Binder design against a bacterial GIY-YIG domain-containing protein

Target sequence: MDKWSVYLVRCSDDSLYTGIALDVERRLEEHREGKRGAKYLRGRSPLELVMSREVGDKGLALKVEIRVKKLSRKAKENLVREPAGLDELVLSCQSAPN

Starting binder sequence: GWRRYLRRLLELIRRARSPEDALDLAMRAAYYVDPGADAPYHRFERAYRRGDRERAERLLEAMFRRFEERGLERSIAEALDDVEDYYEDELR

Backbone model:
């Protein structure tokens, strides 16, 4: 049962970081520790998890992550307020042509 | 052109610390350019996991050549920028 989640983290400089993980809380702890987290996030503490939502397998989660990364700041903030909005992106990634 | 970006992607794949990291790089590049690239990506993955690196590299080249033939050169460049950031941020 490998369910990957897409998540957003708000950084100390108010930027939003997009990622995927099997265990978001464990990944966030790694980011806060610095050494095992993303280099980009070092020096941007405190880090606040502002959105997390289960998506599916790794490939699907990655497709969704890419879509989320490309969103405008306003659209990302809409996902923070209404995480269920991610579900439409997930569905669109599942319907992509072969 | 696009061959420079493919060459760079292959360098990152060869430097990856594990097979899973190498596959993450290839998957990210493929799906960035074309979210529907499941079939060509999985052909690459199977060859790579078998240890047939020469075939895996040919399959990745074929995938990128088809992207170029479809006019997706800008998307290839953007994909490599994203892959470089991912490598530096998450893998290195």
């Amino acid at each position: 049962m490998d369910k990957w989640s897409v998540y957003l983290v708000r950084c100390s400089d108010d930027s939003l970081y997009t990622g995927i993980a099997l265990d978001v809380e464990r990944r966030l702890e790694e980011h806060r520790e610095g050494k095992r987290g993303a280099k980009y996030l070092r020096g941007r503490s405190p880090l606040e998890l502002v959105m997390s939502r289960e998506v599916g397998d790794k490939g699907l989660a990655l497709k969704v992550e890419i879509r989320v990364k490309k969103l405008s700041r306003k659209a990302k903030e809409n996902l923070v307020r209404e995480p269920a909005g991610l579900d439409e992106l997930v569905l669109s990634c599942q319907s992509a042509p072969n | 052109g696009w061959r420079r970006y493919l060459r760079r992607l292959l360098e990152l794949i060869r430097r990856a610390r594990s097979p899973e990291d190498a596959l993450d790089l290839a998957m990210r590049a493929a799906y960035y350019v074309d979210p529907g690239a499941d079939a060509p990506y999985h052909r690459f993955e199977r060859a790579y996991r078998r240890g047939d690196r020469e075939r895996a590299e040919r399959l990745l080249e074929a995938m990128f050549r088809r992207f170029e033939e479809r006019g997706l050169e800008r998307s290839i460049a953007e994909a490599l920028d994203d892959v470089e950031d991912y490598y530096e941020d998450e893998l290195r």

All structures and effects on binding described here are computed, and none has been tested by experiment.

1. With alanine in place of Tyr31, arginine in place of Tyr32 and valine in place of Pro35, the binder is predicted to fall far short of the parent sequence, meaning the best design so far. In the parent, Tyr31 lies against target Gly59 and Lys63, Tyr32 against target Ile66 and Lys70, and Pro35 makes a backbone hydrogen bond to target Lys63. The mutant finds no reliable binding position, perhaps for want of the aromatic surfaces.

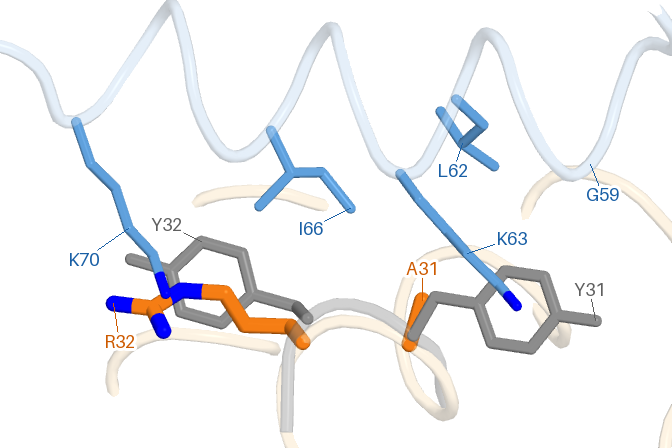
Alanine for Tyr31 and arginine for Tyr32, overlaid on the parent pose near target Gly59, Lys63 and Ile66, with old side chains gray, new ones orange and target residues blue. Here and below, any dashes link polar atoms that lie close in one sampled model; only those that persist from model to model count as bonds in the text.

2. There is reason to expect that serine in place of Tyr31, with arginine in place of Glu90, makes binding much weaker. Glu90, in the binder's last helix, hydrogen-bonds to target Tyr17 and forms a salt bridge with target Arg27. No dependable complex emerges. Charge repulsion and the missing ring could both contribute.

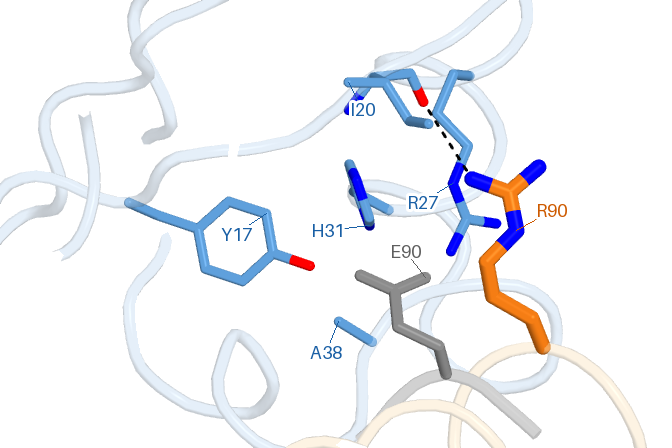
Arginine for Glu90, near target Tyr17, Arg27 and Ala38.

3. Leucine in place of Pro35, glutamate in place of Asp82 and asparagine in place of Glu88 together enhance predicted affinity. Leu35, in a binder loop, keeps the backbone hydrogen bond and adds packing against target Lys63 and Ile66. Glu82 gives up the salt bridge to target Lys69, while position 88 still only grazes target Lys39. Binder Tyr31 and Glu90 also pick up target Leu62 and Ala38, respectively, though Tyr32 leaves target Lys70. Added nonpolar contact is a plausible cause, and all three changes carry forward.

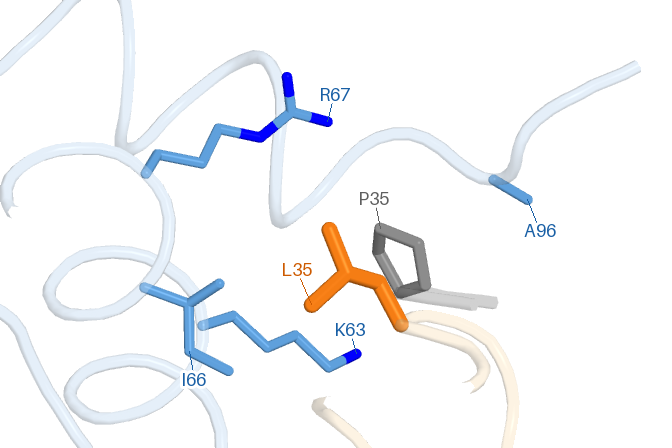
Leucine for Pro35, near target Lys63, Ile66 and Arg67.

4. For tryptophan in place of Tyr31, tyrosine in place of Asp38 and serine in place of Glu90, the computed result is a large loss in binding. The mutant cannot be placed with confidence. It lacks the acids that pair with target Lys63 and Arg27, and the larger ring may fit poorly against the target helix.

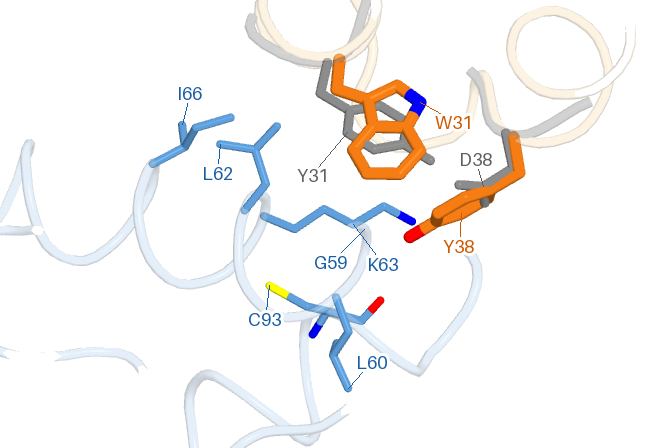
Tryptophan for Tyr31 and tyrosine for Asp38, overlaid on the parent pose near target Gly59, Leu62 and Lys63.

5. In silico, methionine in place of both Arg17 and Leu35, with lysine in place of Glu90, should lower affinity sharply. The binding position becomes uncertain. Binder Arg17 has no steady target contact to lose, so suspicion falls on altered packing at 35 or a positive charge facing target Arg27.

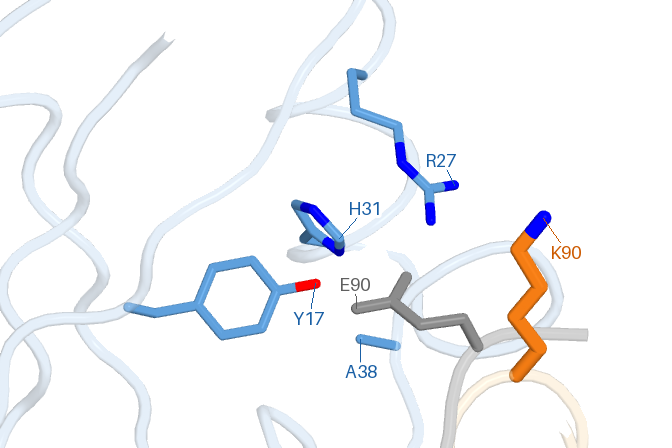
Lysine for Glu90, overlaid on the parent pose near target Tyr17 and Arg27.

6. Now, when it comes to alanine in place of the binder's Leu59, predicted binding gets better. Neither side chain, in the fourth helix, steadily touches the target. Elsewhere, binder Asp24 gains packing against target Lys58, and Asp89 gains hydrogen bonds to the backbone of target Lys39 and Tyr40. The effect seems indirect, perhaps a small adjustment of the helices. Ala59 is retained.

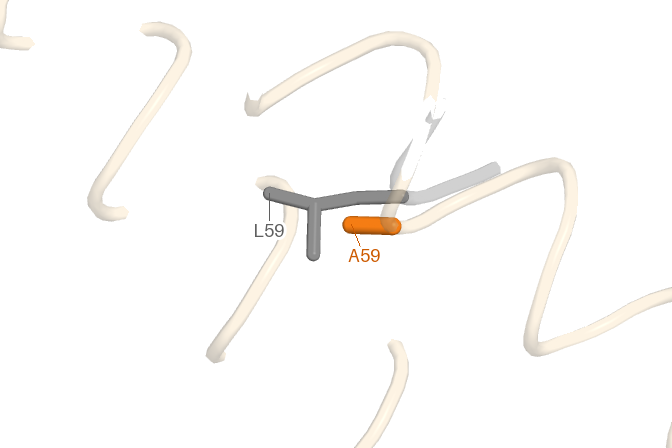
Alanine for binder Leu59, with no target residue close enough to draw.

7. As long as glutamate is present in place of both Asp24 and Asp89, the binder is expected to underperform the parent sequence. Glu24 preserves the packing and salt bridge with target Lys58. Glu89 keeps its backbone-to-backbone bond with target Lys39, but loses its other hydrogen bonds and its packing along target Ala38 to Tyr40. The shorter aspartate appears to fit this stretch better.

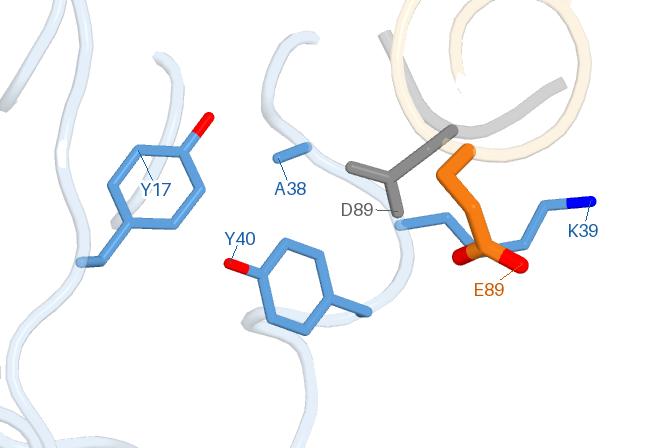
Glutamate for Asp89, near target Ala38, Lys39 and Tyr40.

8. There is reason to expect that glutamate in place of Asp24, with aspartate in place of Glu90, greatly weakens binding. Both charges are conserved, yet no convincing complex forms. Since Glu24 holds its contacts in the previous mutant, the likelier problem is that Asp90 is too short to reach target Tyr17 and Arg27.

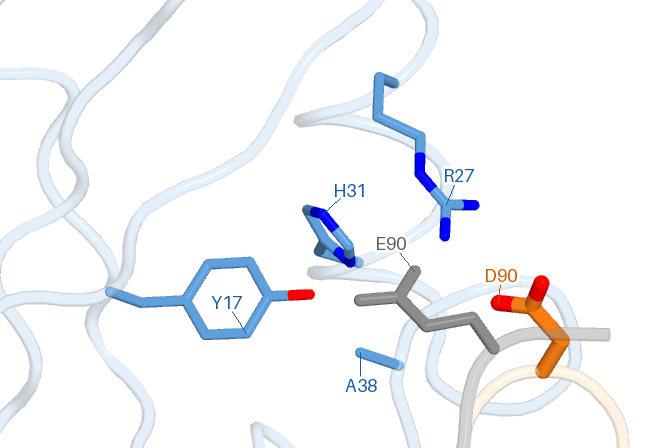
Aspartate for Glu90, overlaid on the parent pose near target Tyr17 and Arg27.

9. Arginine in place of Tyr31, lysine in place of Gly36 and glutamine in place of Glu90 together reduce predicted affinity severely. The mutant has no well-defined position on the target. Arg31 would bring positive charge beside target Lys63, and Lys36 adds bulk to a loop that only brushes target Pro97. The individual effects cannot be separated.

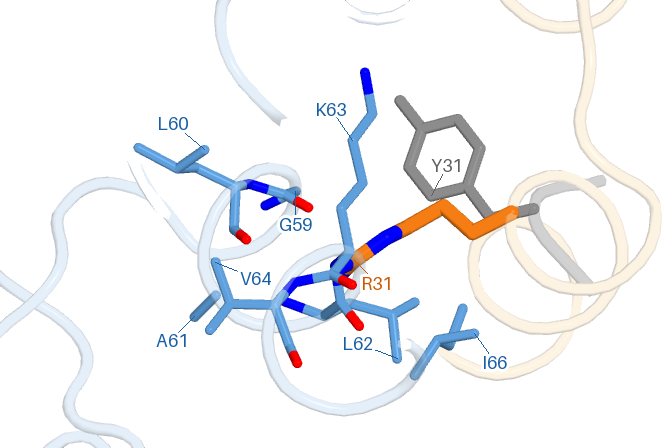
Arginine for Tyr31, overlaid on the parent pose near target Gly59, Leu62 and Lys63.

10. For lysine in place of Glu90 alone, the modeled result is a large loss in binding relative to the parent sequence. Lys90 lies against target Arg27, putting like charges where the salt bridge was, and the contacts with target Tyr17 and Ala38 disappear. Binder Asp89 also slips off target Tyr40, and Met27 off target Lys58. This change is damaging enough that it could account for mutant 5.

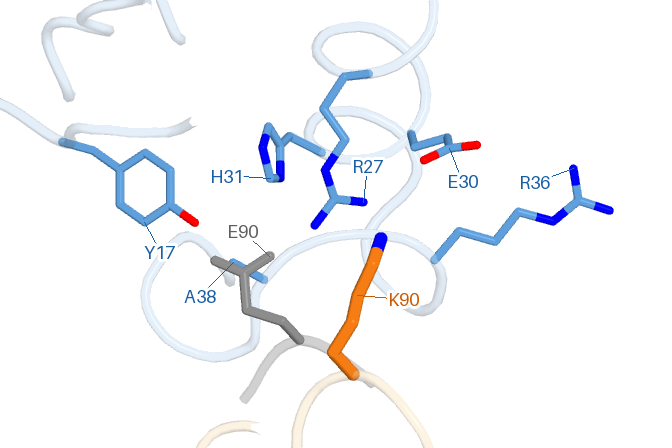
Lysine for Glu90, near target Tyr17, Arg27 and Glu30.

11. In silico, tryptophan in place of Glu90 should lower affinity. The ring spreads over target Arg27, Glu30, His31, Arg36 and Gly37, and a backbone hydrogen bond to target Arg36 forms. However, the polar links to target Tyr17 and Arg27 go, and neighboring Asp89 loses hydrogen bonds to the target backbone. Broader packing apparently cannot replace these directed interactions.

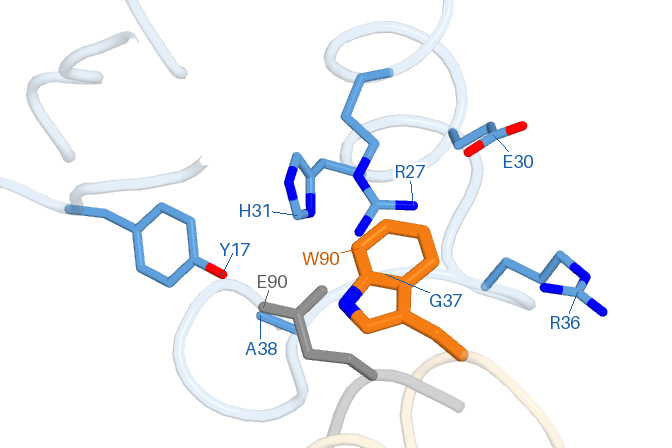
Tryptophan for Glu90, near target Arg27, Glu30, His31 and Arg36.

12. Now, with arginine in place of Tyr31 and serine in place of both Asp34 and Arg92, predicted binding gets much worse. No trustworthy pose results. Asp34 has no steady target contact, and removing Arg92 ought to relieve repulsion from target Lys39. That leaves the loss of Tyr31's packing as the likeliest explanation.

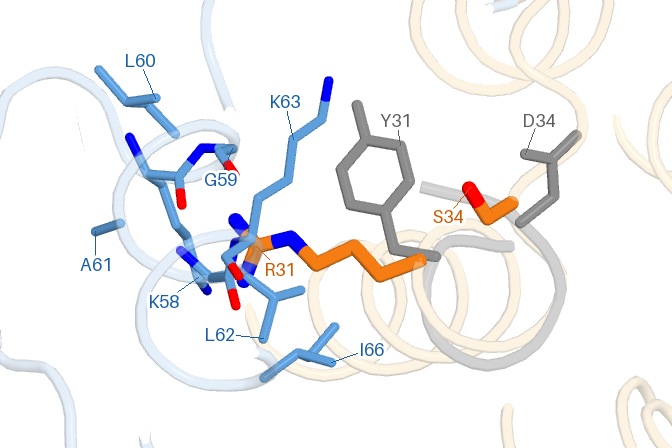
Arginine for Tyr31 and serine for Asp34, overlaid on the parent pose near target Gly59, Leu62 and Lys63.

13. With arginine in place of Glu11 and glutamine in place of Glu90, the binder is predicted to outbind the parent sequence. Position 11, in the first helix, makes no steady target contact before or after. Gln90 has glutamate's reach, keeps the contacts with target Tyr17 and Ala38, and hydrogen-bonds to target Arg27 instead of forming a salt bridge. A negative charge thus seems unnecessary here, though the contacts do not explain the gain. Both changes carry forward.

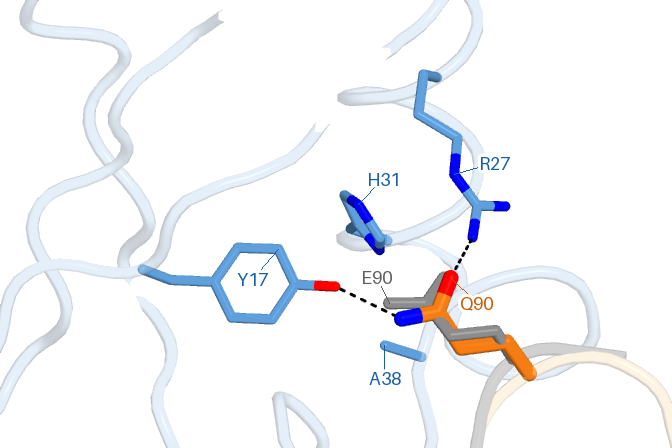
Glutamine for Glu90, near target Tyr17, Arg27 and Ala38.

14. There is reason to expect that leucine in place of Ile76, with glutamate in place of Gln90, makes binding weaker. Position 76 has no lasting target contact in either form. Glu90 restores the salt bridge to target Arg27, but binder Asp89 loses packing on target Ala38 and Lys39 and a hydrogen bond to the latter's backbone. This is consistent with a preference for glutamine, although Leu76 may contribute.

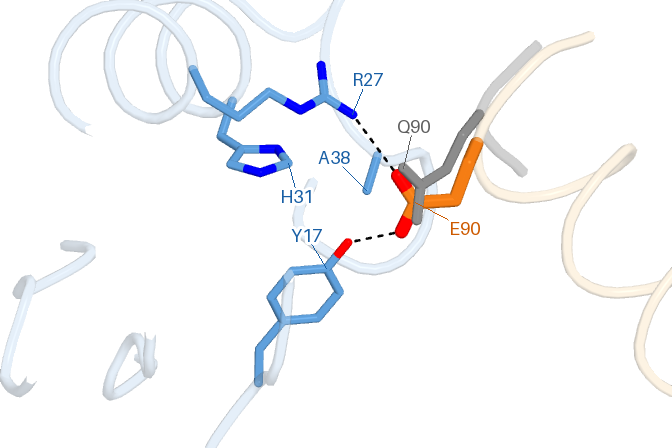
Glutamate for Gln90, near target Tyr17, Arg27 and Ala38.

15. Tyrosine in place of Asp38 reduces predicted affinity. Asp38, in the binder's third helix, forms a salt bridge with target Lys63, whereas the tyrosine rests against Asn98 at the target's C-terminus. Contact with a chain end is probably a poor substitute for the charge pair.

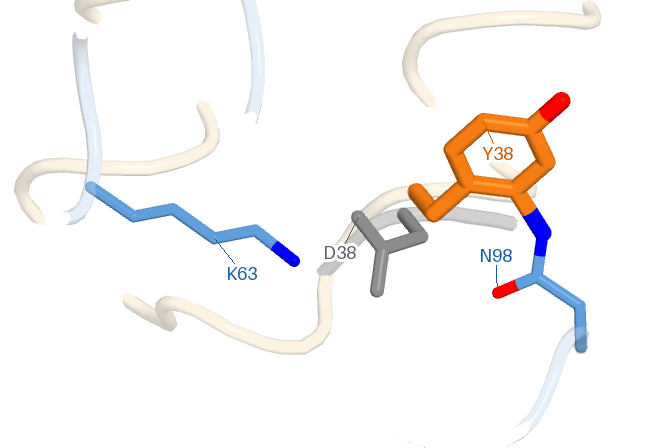
Tyrosine for Asp38, near target Lys63 and Asn98.

16. For phenylalanine in place of Arg28 and glutamate in place of Asn88, the computed result is a large loss in binding. Phe28 keeps contact with target Leu62, adds target Ile66 and removes a like charge near target Lys69, but forfeits the salt bridge to target Glu65. Glu88 only skims target Gly37 and Lys39. The binder shifts, so that Tyr32 and Tyr86 gain contacts while Tyr31 leaves target Gly59 and Leu62. The salt bridge may help hold the second helix in register.

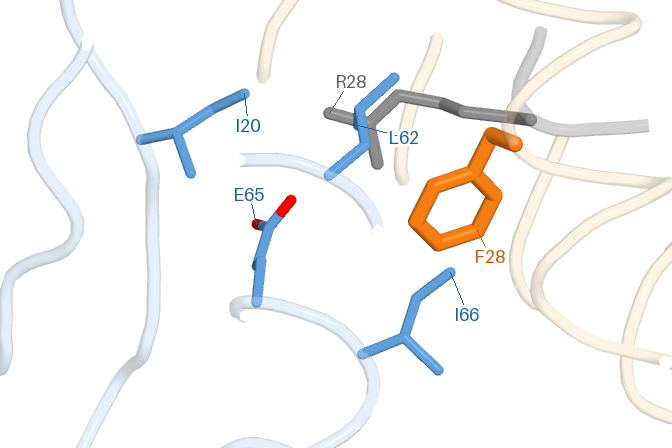
Phenylalanine for Arg28, near target Leu62, Glu65 and Ile66.

The best design overall is mutant 13, which carries Arg11, Leu35, Ala59, Glu82, Asn88 and Gln90. It has a confidently modeled interface and is predicted to bind far better than the starting binder.

Final binder sequence: GWRRYLRRLLRLIRRARSPEDALDLAMRAAYYVDLGADAPYHRFERAYRRGDRERAERALEAMFRRFEERGLERSIAEALDEVEDYYNDQLR

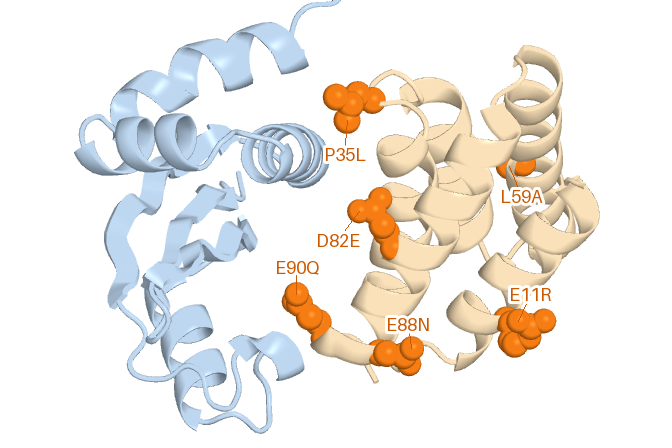
The final complex, with the target pale blue, the binder pale orange and side chains that differ from the start shown as orange spheres.

The predictions favor a binder that covers two patches of this target. On the target helix running from Lys58 to Lys69, they favor nonpolar and aromatic packing from binder Met27, Tyr31, Tyr32 and Leu35, bordered by salt bridges from Asp24 to target Lys58, Arg28 to target Glu65, and Asp38 to target Lys63. Every mutant lacking Tyr31 fares very poorly, although that change never comes alone.

At the second patch, the models favor a short aspartate at binder position 89 against the backbone of target Lys39 and Tyr40. At 90 they favor glutamine, or else glutamate, with the length and polarity to hydrogen-bond to target Tyr17 and engage target Arg27. They argue against lysine or tryptophan at 90 and tyrosine at 38. Less directly, they also disfavor arginine or a shorter side chain at 90, a longer acid at 89, and an aromatic ring in place of Arg28.